A nanobody against the mannose-specific IIB component of a Lactobacillus PTS system

Target sequence: MKILLTSHGHLAQGIASGFEFIAGKSDHIMTLELDERGIGSYRNRLQELLDGETESVLILADLKGGTPYNESFKYYLTHTEKTRVVSGLNLPMLLELVPPII

Starting nanobody, numbered sequentially along the chain: QVQLQESGGGLVQAGGSLRLSCAASRSDVVIIILNWYRQPPGMQRELVATIEVGGDTDYADSVKGRFTISRDRARNTVYLQMNSLKPEDTGVYYCNAPLLDRLEFKLGDYWGQGTQVTVSS

Modelled complex:
């Protein structure tokens, strides 16, 4: 499976960078960030990313009720076999979830 | 192979308290989302409380302020603290979770077998 880190601004990339510094690079981790292009751009990029993924995806959003969480949850409601969504993205959470690299 | 196991149910008088536990059978699984459901006698199962791996919680309106869901990471266990119990809280309580298997790196969806809660007036 894959893990998608999604956030307002660069938080997702920052957490991915911190994870890679501590635990090494992982092929399981993807990022998607809401930026100045707004909700419509985010929604299209999210759908393209998830539709292109053949494995199941655990989506870690920064804030419950924010755009990354809400758009991910909308996708989940029509793809309940493929995705799960949680909020409160942080580095300890990612370290708990991702298996160590050999 | 992986199982969820509820415990802590029983008989209690109205106004009393119980603490339910839901434990995963393996230490190498992570509880992603844990839901507590209840099935009152002769009624459909209803969602009571939810906790996410990130700590976020949600409650049914009928239990807000009386019930508290919490997670013990070290014990791989989720608790439901039920205070100010009413006869209407009587039912079979089930835990349900998507679990992440860290060895196979896969999600699975699991149900416990249920624990009876009876609140006498």
């Amino acid at each position: 499976m894959k893990i998608l880190l999604t956030s307002h601004g660069h938080l997702a990339q920052g957490i991915a960078s911190g994870f890679e510094f501590i635990a090494g690079k992982s092929d399981h981790i993807m990022t998607l960030e809401l930026d100045e292009r707004g909700i419509g751009s985010y929604r299209n990029r999210l759908q393209e990313l998830l539709d292109g993924e053949t494995e199941s995806v655990l989506i870690l959003a920064d804030l419950k009720g924010g755009t990354p969480y809400n758009e991910s949850f909308k996708y989940y409601l029509t793809h309940t076999e493929k995705t799960r969504v949680v909020s409160g993205l942080n580095l300890p959470m990612l370290l708990e979830l991702v298996p160590p690299i050999i | 192979q992986v199982q969820l196991q509820e415990s802590g149910g029983g008989l209690v008088q109205a106004g009393g308290s119980l603490r339910l536990s839901c434990a995963a059978s393996r230490s190498d699984v992570v509880i992603i989302i844990l839901n507590w459901y209840r099935q009152p006698p002769g009624m459909q199962r209803e969602l009571v409380a939810t906790i996410e791996v990130g700590g976020d919680t949600d409650y049914a309106d009928s239990v807000k302020g009386r019930f508290t869901i919490s997670r013990d990471r070290a014990r791989n266990t989720v608790y439901l603290q039920m205070n100010s119990l009413k006869p209407e809280d009587t039912g079979v309580y089930y835990c349900n979770a998507p679990l992440l298997d860290r060895l196979e790196f896969k999600l699975g969806d699991y149900w416990g077998q249920g624990t009876q809660v009876t609140v006498s007036s």

All structures and effects on binding described here were computed rather than measured.

The first trial put asparagine in place of the binder's Pro98, a CDR3 residue that rested against the target's Arg84. The variant's predicted grip on the target tightened, and it became the parent, the design on which further changes were made. Asn98 lay against the same arginine, so the contacts did not explain the gain.

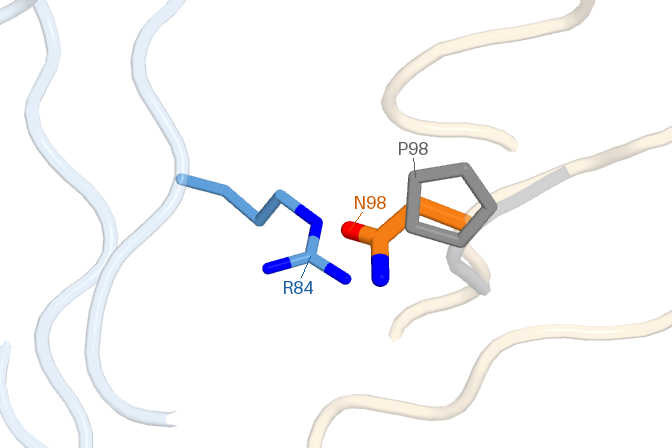
Asparagine (orange) in place of Pro98 (gray), beside the target's Arg84 (blue). Each close-up shows one of several predicted models, with close polar atoms joined by dashes; the description keeps to bonds found in a majority of the models.

The second trial put threonine in place of Ile33 in CDR1 and alanine in place of Gly54 in CDR2. The isoleucine had leaned on the target's Val86, while the glycine had grazed its Ser87, Gly88 and Met93. Predicted affinity decreased relative to the parent, and neither change was kept. Ala54 met the target's Gly88, but Thr33 scarcely reached Val86. Lost nonpolar contact or the loss of glycine's flexibility could have been responsible.

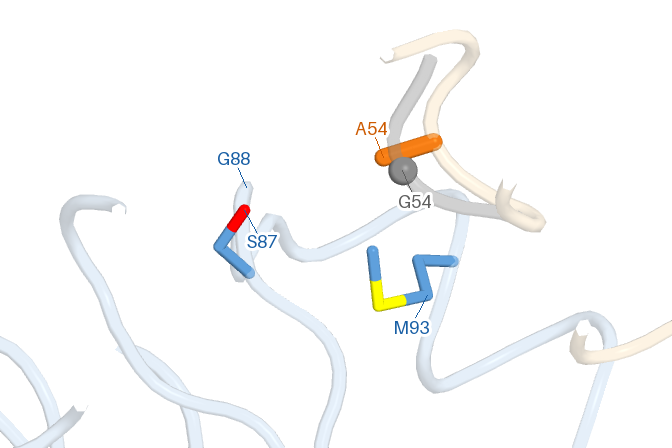
Alanine in place of Gly54, with the target's Ser87, Gly88 and Met93.

Next came phenylalanine in place of Glu52 in CDR2 and arginine in place of Phe105 in CDR3. The glutamate had touched the target's Val86 and hydrogen-bonded to Ser87, and the original ring had sat among the target's Met1, Ile3, His28 and Pro99. With these changes, modelled binding was greatly weakened, and the parent stood. Phe52 kept only the Val86 contact, and Arg105 engaged only His28, with a hydrogen bond. Both sites had probably lost suitable chemistry, despite a new salt bridge from the binder's Asp58 to the target's Lys64.

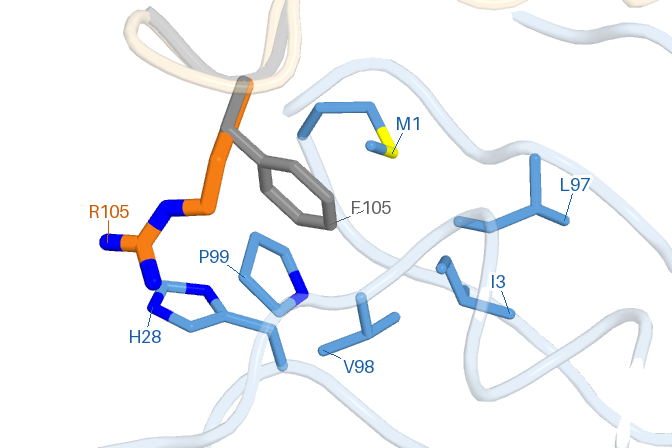
Arginine in place of Phe105, with the target's Met1, Ile3, His28 and Pro99.

The fourth trial put tryptophan in place of Val30 in CDR1, which touched the target's Glu96 and Leu97, and phenylalanine in place of Leu107 in CDR3, which touched its Met1 and Arg84. The predicted interaction suffered badly, and the pair was dropped. Trp30 reached the target's Met93 and hydrogen-bonded to Glu96, while Phe107 added the target's Ser56, Val57 and Leu58. These wider contacts did not account for the loss.

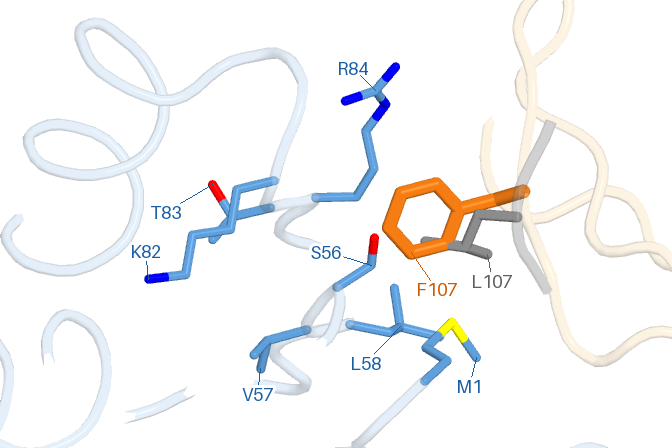
Phenylalanine in place of Leu107, with the target's Met1, Ser56, Val57, Leu58 and Arg84.

The fifth trial, within CDR3, put phenylalanine in place of Leu100 and glycine in place of Asp109. The leucine had lain against the target's Met1 and Leu97, and the aspartate had formed a salt bridge with its Arg84. The computed grip loosened, and the parent was retained. Phe100 kept the leucine's partners, but Gly109 made no lasting contact and the binder's Asn98 left the arginine. Releasing Arg84 was a plausible cause, though the larger ring may have contributed.

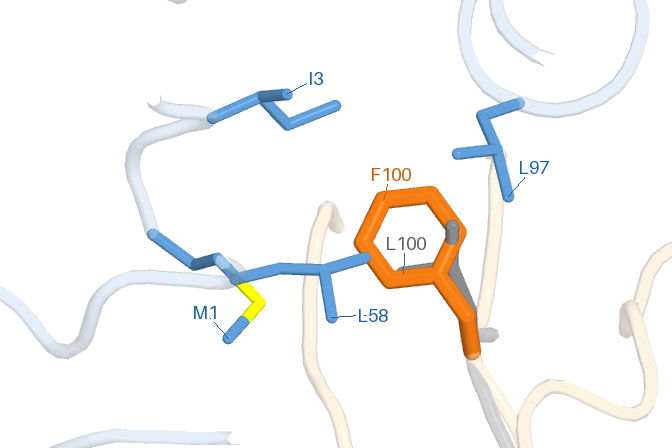
Phenylalanine in place of Leu100, with the target's Met1, Ile3, Leu58 and Leu97.

The sixth trial put tyrosine in place of the binder's Leu107, beside the target's Met1 and Arg84. Predicted affinity was about maintained, and the parent stayed as it was. Tyr107 added contacts with the target's Ser56 and Leu58 and hydrogen bonds to its backbone at Val57, Lys82, Thr83 and Arg84. The cost of stripping water from these polar groups may have offset the new bonds.

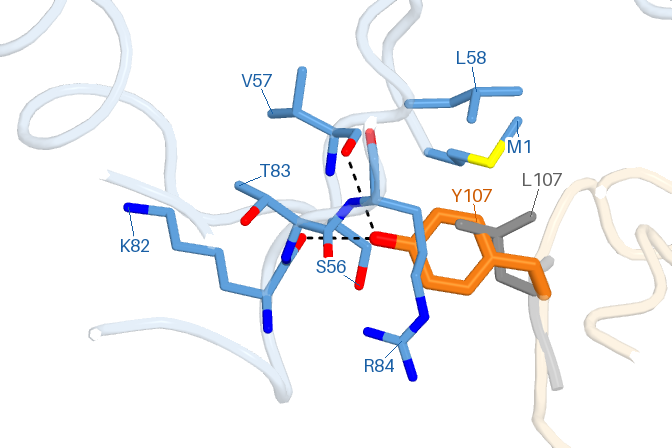
Tyrosine in place of Leu107, with the target's Val57, Lys82, Thr83 and Arg84.

The seventh trial gave the binder lysine in place of Gly54, which brushed the target's Ser87, Gly88 and Met93, and leucine in place of Asn98, which touched its Arg84. Binding was predicted to weaken, and the variant was set aside. Lys54 met the target's Gly88 and Leu98 stayed against the arginine, but the binder's Glu52 lost its bond to the Ser87 backbone and its Leu107 left Arg84. Both trials that replaced Gly54 fared worse, perhaps through crowding, although neither isolated that change.

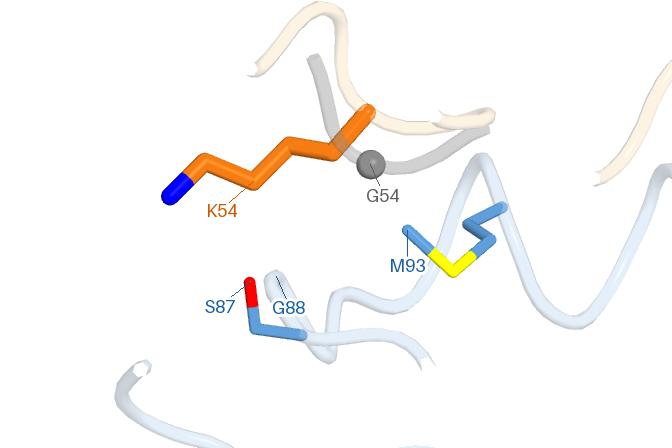
Lysine in place of Gly54, with the target's Ser87, Gly88 and Met93.

The eighth trial put glutamate in place of Asp56, a CDR2 residue that touched the target's Lys64 and hydrogen-bonded to Ser87. The modelled interaction was essentially unaffected, and the change was not kept. Glu56 stayed beside the lysine without the hydrogen bond, suggesting that this bond contributed little.

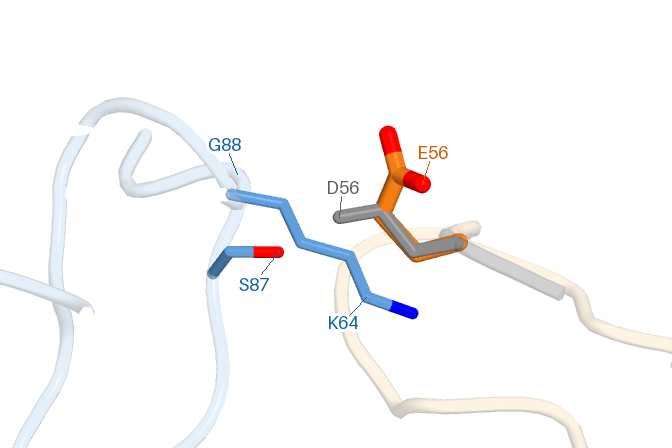
Glutamate in place of Asp56, with the target's Lys64, Ser87 and Gly88.

In the ninth trial the binder received valine in place of Ile33, which rested on the target's Val86, and isoleucine in place of Phe105, which met its Met1, Ile3, His28 and Pro99. The predicted grip loosened sharply, and both changes were discarded. Val33 hardly reached its partner, and Ile105 no longer touched the target's Ile3. Though still nonpolar, the smaller side chains probably filled their sites less well.

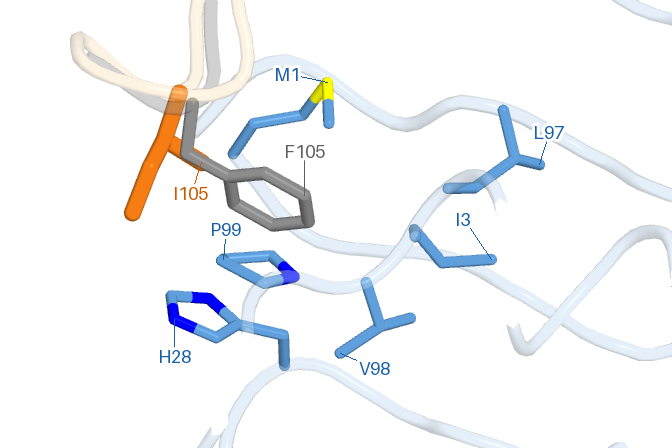
Isoleucine in place of Phe105, with the target's Met1, Ile3, His28 and Pro99.

The tenth trial put aspartate in place of the binder's Asn98, next to the target's Arg84, and serine in place of its Leu100, next to the target's Met1 and Leu97. Computed affinity decreased, leaving the parent in place. Asp98 formed a salt bridge with the arginine, but the binder's Asp109 lost its own, and Ser100 only skimmed Met1. The variant seemed to have traded one ion pair for another while giving up nonpolar contact.

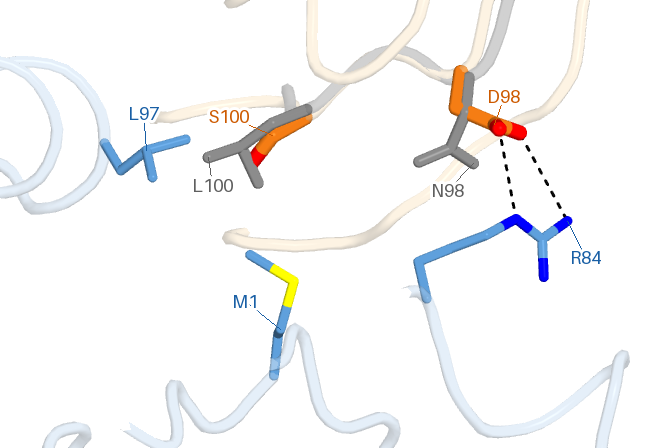
Serine in place of Leu100 and aspartate in place of Asn98, with the target's Met1, Arg84 and Leu97.

The eleventh trial put asparagine in place of the binder's Asp56, the neighbor of the target's Lys64 and Ser87. Predicted binding was left essentially unchanged, as was the parent. Asn56 kept the hydrogen bond to the serine and lost contact with the lysine, so a negative charge here appeared dispensable.

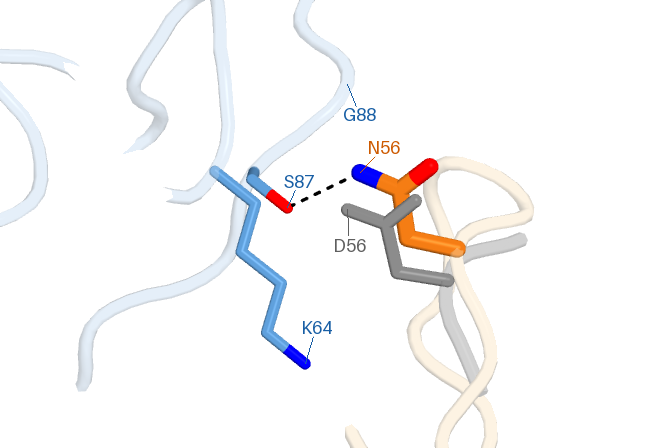
Asparagine in place of Asp56, with the target's Lys64, Ser87 and Gly88.

The twelfth trial combined leucine in place of Asn98 with tyrosine in place of Leu107. Both old CDR3 residues had touched the target's Arg84, and the latter also its Met1. The predicted interaction benefited, and this variant became the parent. Leu98 and Tyr107 both lay against the arginine, and the tyrosine also met the target's Met1, Ser56 and Leu58 and bonded to its backbone at Val57 and Lys82. The binder's Phe105 gained a backbone hydrogen bond with Met1. Since the tyrosine alone had made little difference, Leu98 probably helped, by itself or in concert with it, perhaps by covering the arginine's hydrocarbon stem.

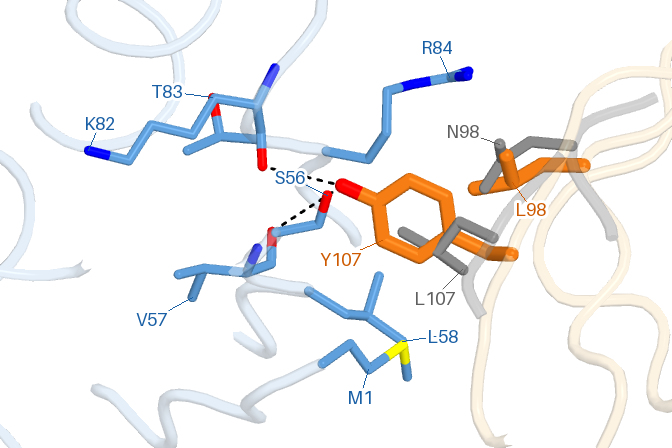
Tyrosine in place of Leu107 and leucine in place of Asn98, with the target's Met1, Val57, Lys82 and Arg84.

The thirteenth trial put isoleucine in place of Val53 in CDR2, which lay only loosely against the target's Val86, Met93, Glu96 and Leu97. The modelled grip neither tightened nor loosened, and the valine stayed. Ile53 settled against the target's helix at Met93, Glu96 and Leu97, but the binder's Val30 left Leu97, and its Glu52 and Asp56 each lost hydrogen bonding to the target's Ser87. Gains and losses may have cancelled.

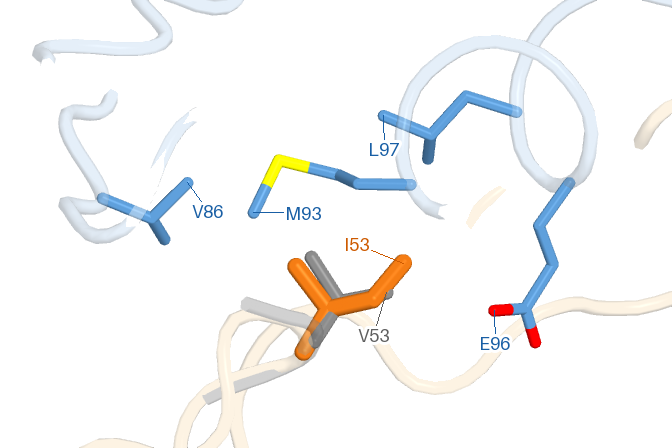
Isoleucine in place of Val53, with the target's Val86, Met93, Glu96 and Leu97.

The fourteenth trial put tyrosine in place of the binder's Asp109, the salt-bridge partner of the target's Arg84. Predicted affinity fell far below that of the parent, which was kept. Tyr109 lay instead against the target's Lys64 and Gly65 in an altered pose, and the binder's Phe105 lost its backbone bond to the target's Met1. This single change suggested that the ion pair helped hold CDR3 in position.

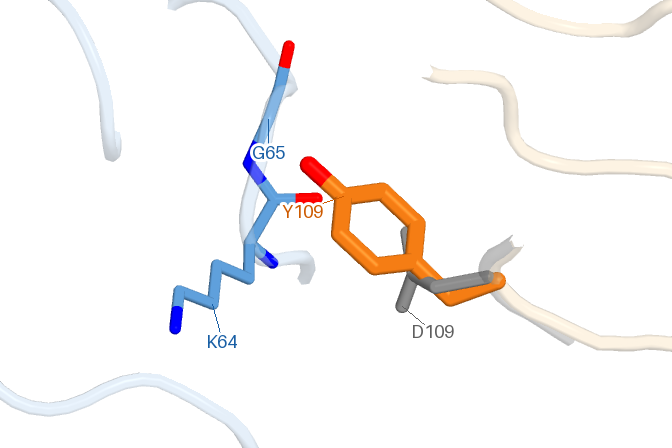
Tyrosine in place of Asp109, with the target's Lys64 and Gly65 and the old binder laid onto the new pose.

The fifteenth trial gave the binder leucine in place of Glu52, which touched the target's Val86 and bonded to Ser87, and aspartate in place of Leu98, which leaned on the target's Arg84. Computed binding was severely weakened, and neither change survived. Leu52 kept the valine contact but could not make the hydrogen bonds. Asp98 again paired with the arginine as the binder's Asp109 lost its bridge. Either loss could have mattered.

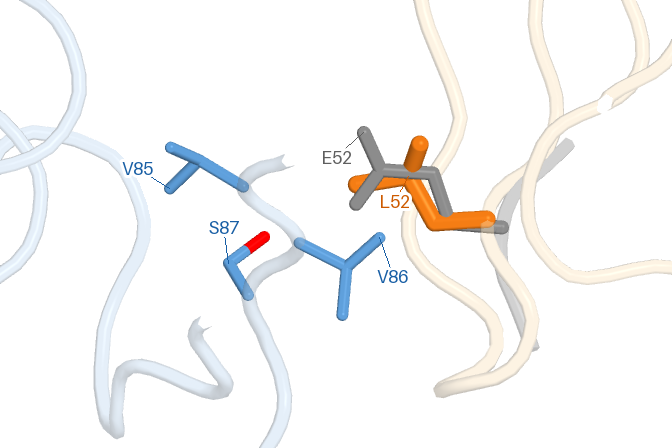
Leucine in place of Glu52, with the target's Val85, Val86 and Ser87.

The sixteenth trial put glutamine in place of the binder's Leu98, against the target's Arg84. The predicted interaction suffered heavily, and the leucine was retained. Gln98 hydrogen-bonded to the arginine, while the binder's Asp109 lost its salt bridge and its Tyr107 left the target's Leu58. Like aspartate, glutamine appeared to compete for the arginine's charged end. Polarity alone was an unlikely cause, since asparagine here had coexisted with the bridge.

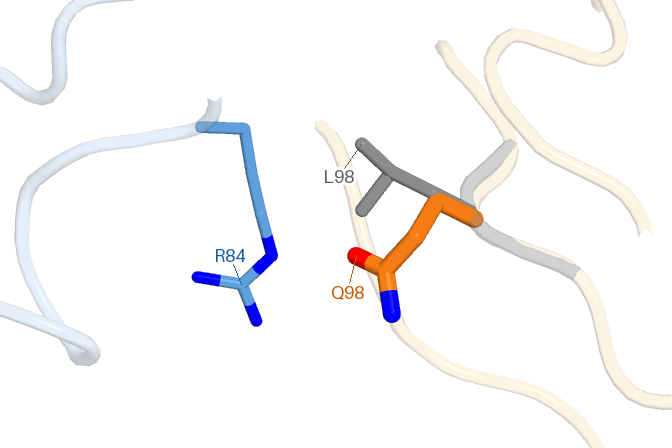
Glutamine in place of Leu98, with the target's Arg84.

The seventeenth trial put leucine in place of Ile32 in CDR1, which touched the target's Leu58, and glycine in place of Asp109 in CDR3, which paired with its Arg84. The computed grip loosened greatly, and the parent stood. Leu32 kept its partner and added the target's Leu97, whereas Gly109 had no stable contact. The missing salt bridge was the likelier cause, given the other replacements of Asp109, although Leu32 was never tried alone.

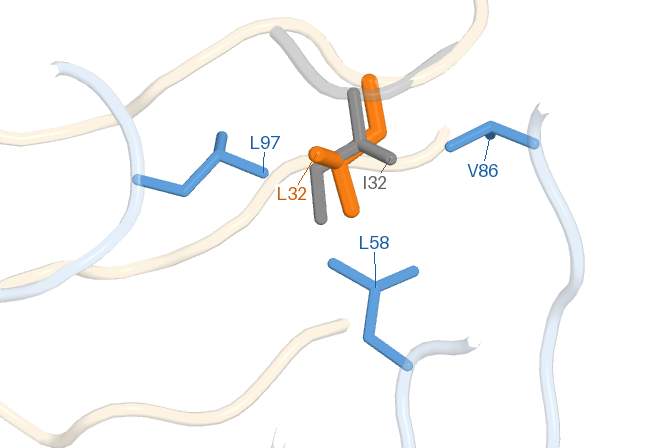
Leucine in place of Ile32, with the target's Leu58, Val86 and Leu97.

The eighteenth trial put methionine in place of the binder's Leu98, alongside the target's Arg84. Predicted affinity decreased, and the change was dropped. Met98 still touched the arginine and the salt bridge survived, but the binder's Phe105 lost its backbone bond to the target's Met1. The flexible methionine may have supported the loop less well than the branched leucine.

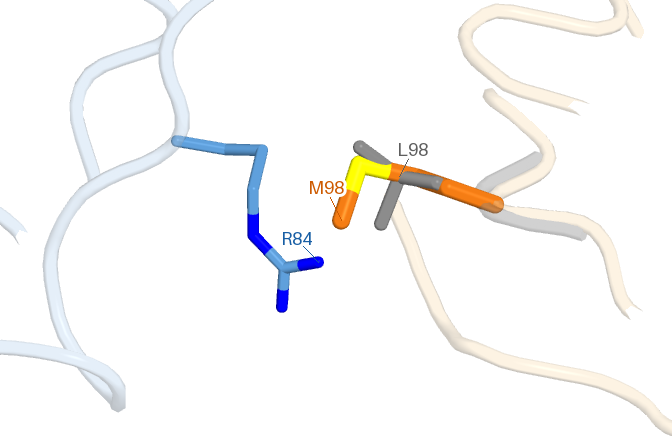
Methionine in place of Leu98, with the target's Arg84.

The nineteenth trial gave the binder tyrosine in place of Asp56 and tryptophan in place of Phe105. The aspartate had hydrogen-bonded to the target's Ser87, and the phenylalanine had sat among its Met1, Ile3, His28, Val98 and Pro99. Predicted binding was improved, and both changes were kept. Trp105 retained the old contacts, reached the target's Leu97 and added hydrogen bonds to His28 and the Met1 backbone. Tyr56 lay against the target's Lys64, which now formed a salt bridge with the binder's Glu52. The larger ring, able to donate a hydrogen bond, plausibly suited its site, but the two changes were not separated.

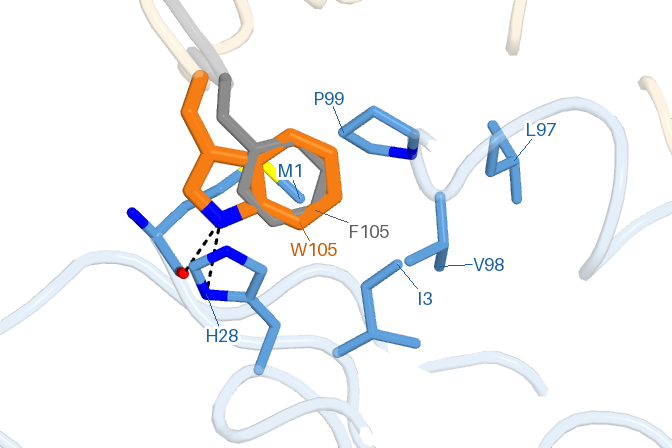
Tryptophan in place of Phe105, with the target's Met1, Ile3, His28, Leu97, Val98 and Pro99.

This variant, carrying Tyr56, Leu98, Trp105 and Tyr107, was the best overall. Its interface was modelled with confidence, and it was predicted to bind far better than the starting nanobody.

Final sequence: QVQLQESGGGLVQAGGSLRLSCAASRSDVVIIILNWYRQPPGMQRELVATIEVGGYTDYADSVKGRFTISRDRARNTVYLQMNSLKPEDTGVYYCNALLLDRLEWKYGDYWGQGTQVTVSS

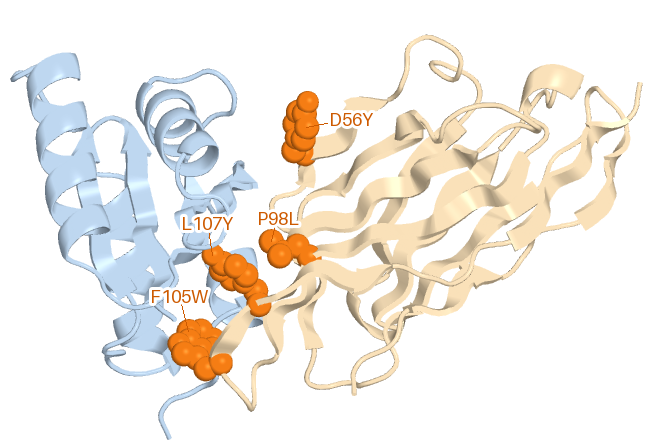
The final complex, with the target pale blue, the binder pale orange and the side chains that differ from the start as orange spheres.

The predictions favored a binder whose CDR3 held the target's Arg84 with an aspartate at 109, a leucine at 98 and, alongside that leucine, a tyrosine at 107 bonded to the target's backbone. They also favored a large aromatic residue at binder position 105, against the target's Met1, Ile3, His28 and Pro99. On the less certain evidence of paired changes, they favored keeping the binder's Glu52 for hydrogen bonds to the target's Ser87, its glycine at 54, and its aliphatic residues at 30, 32, 33 and 100 against the target's Leu58, Val86 and Leu97. Binder position 56 tolerated varied side chains, and 53 accepted isoleucine. The changes to avoid were removing Asp109, placing a rival for the arginine at 98, and giving up the ring at 105. Added contacts alone were a poor guide to predicted binding.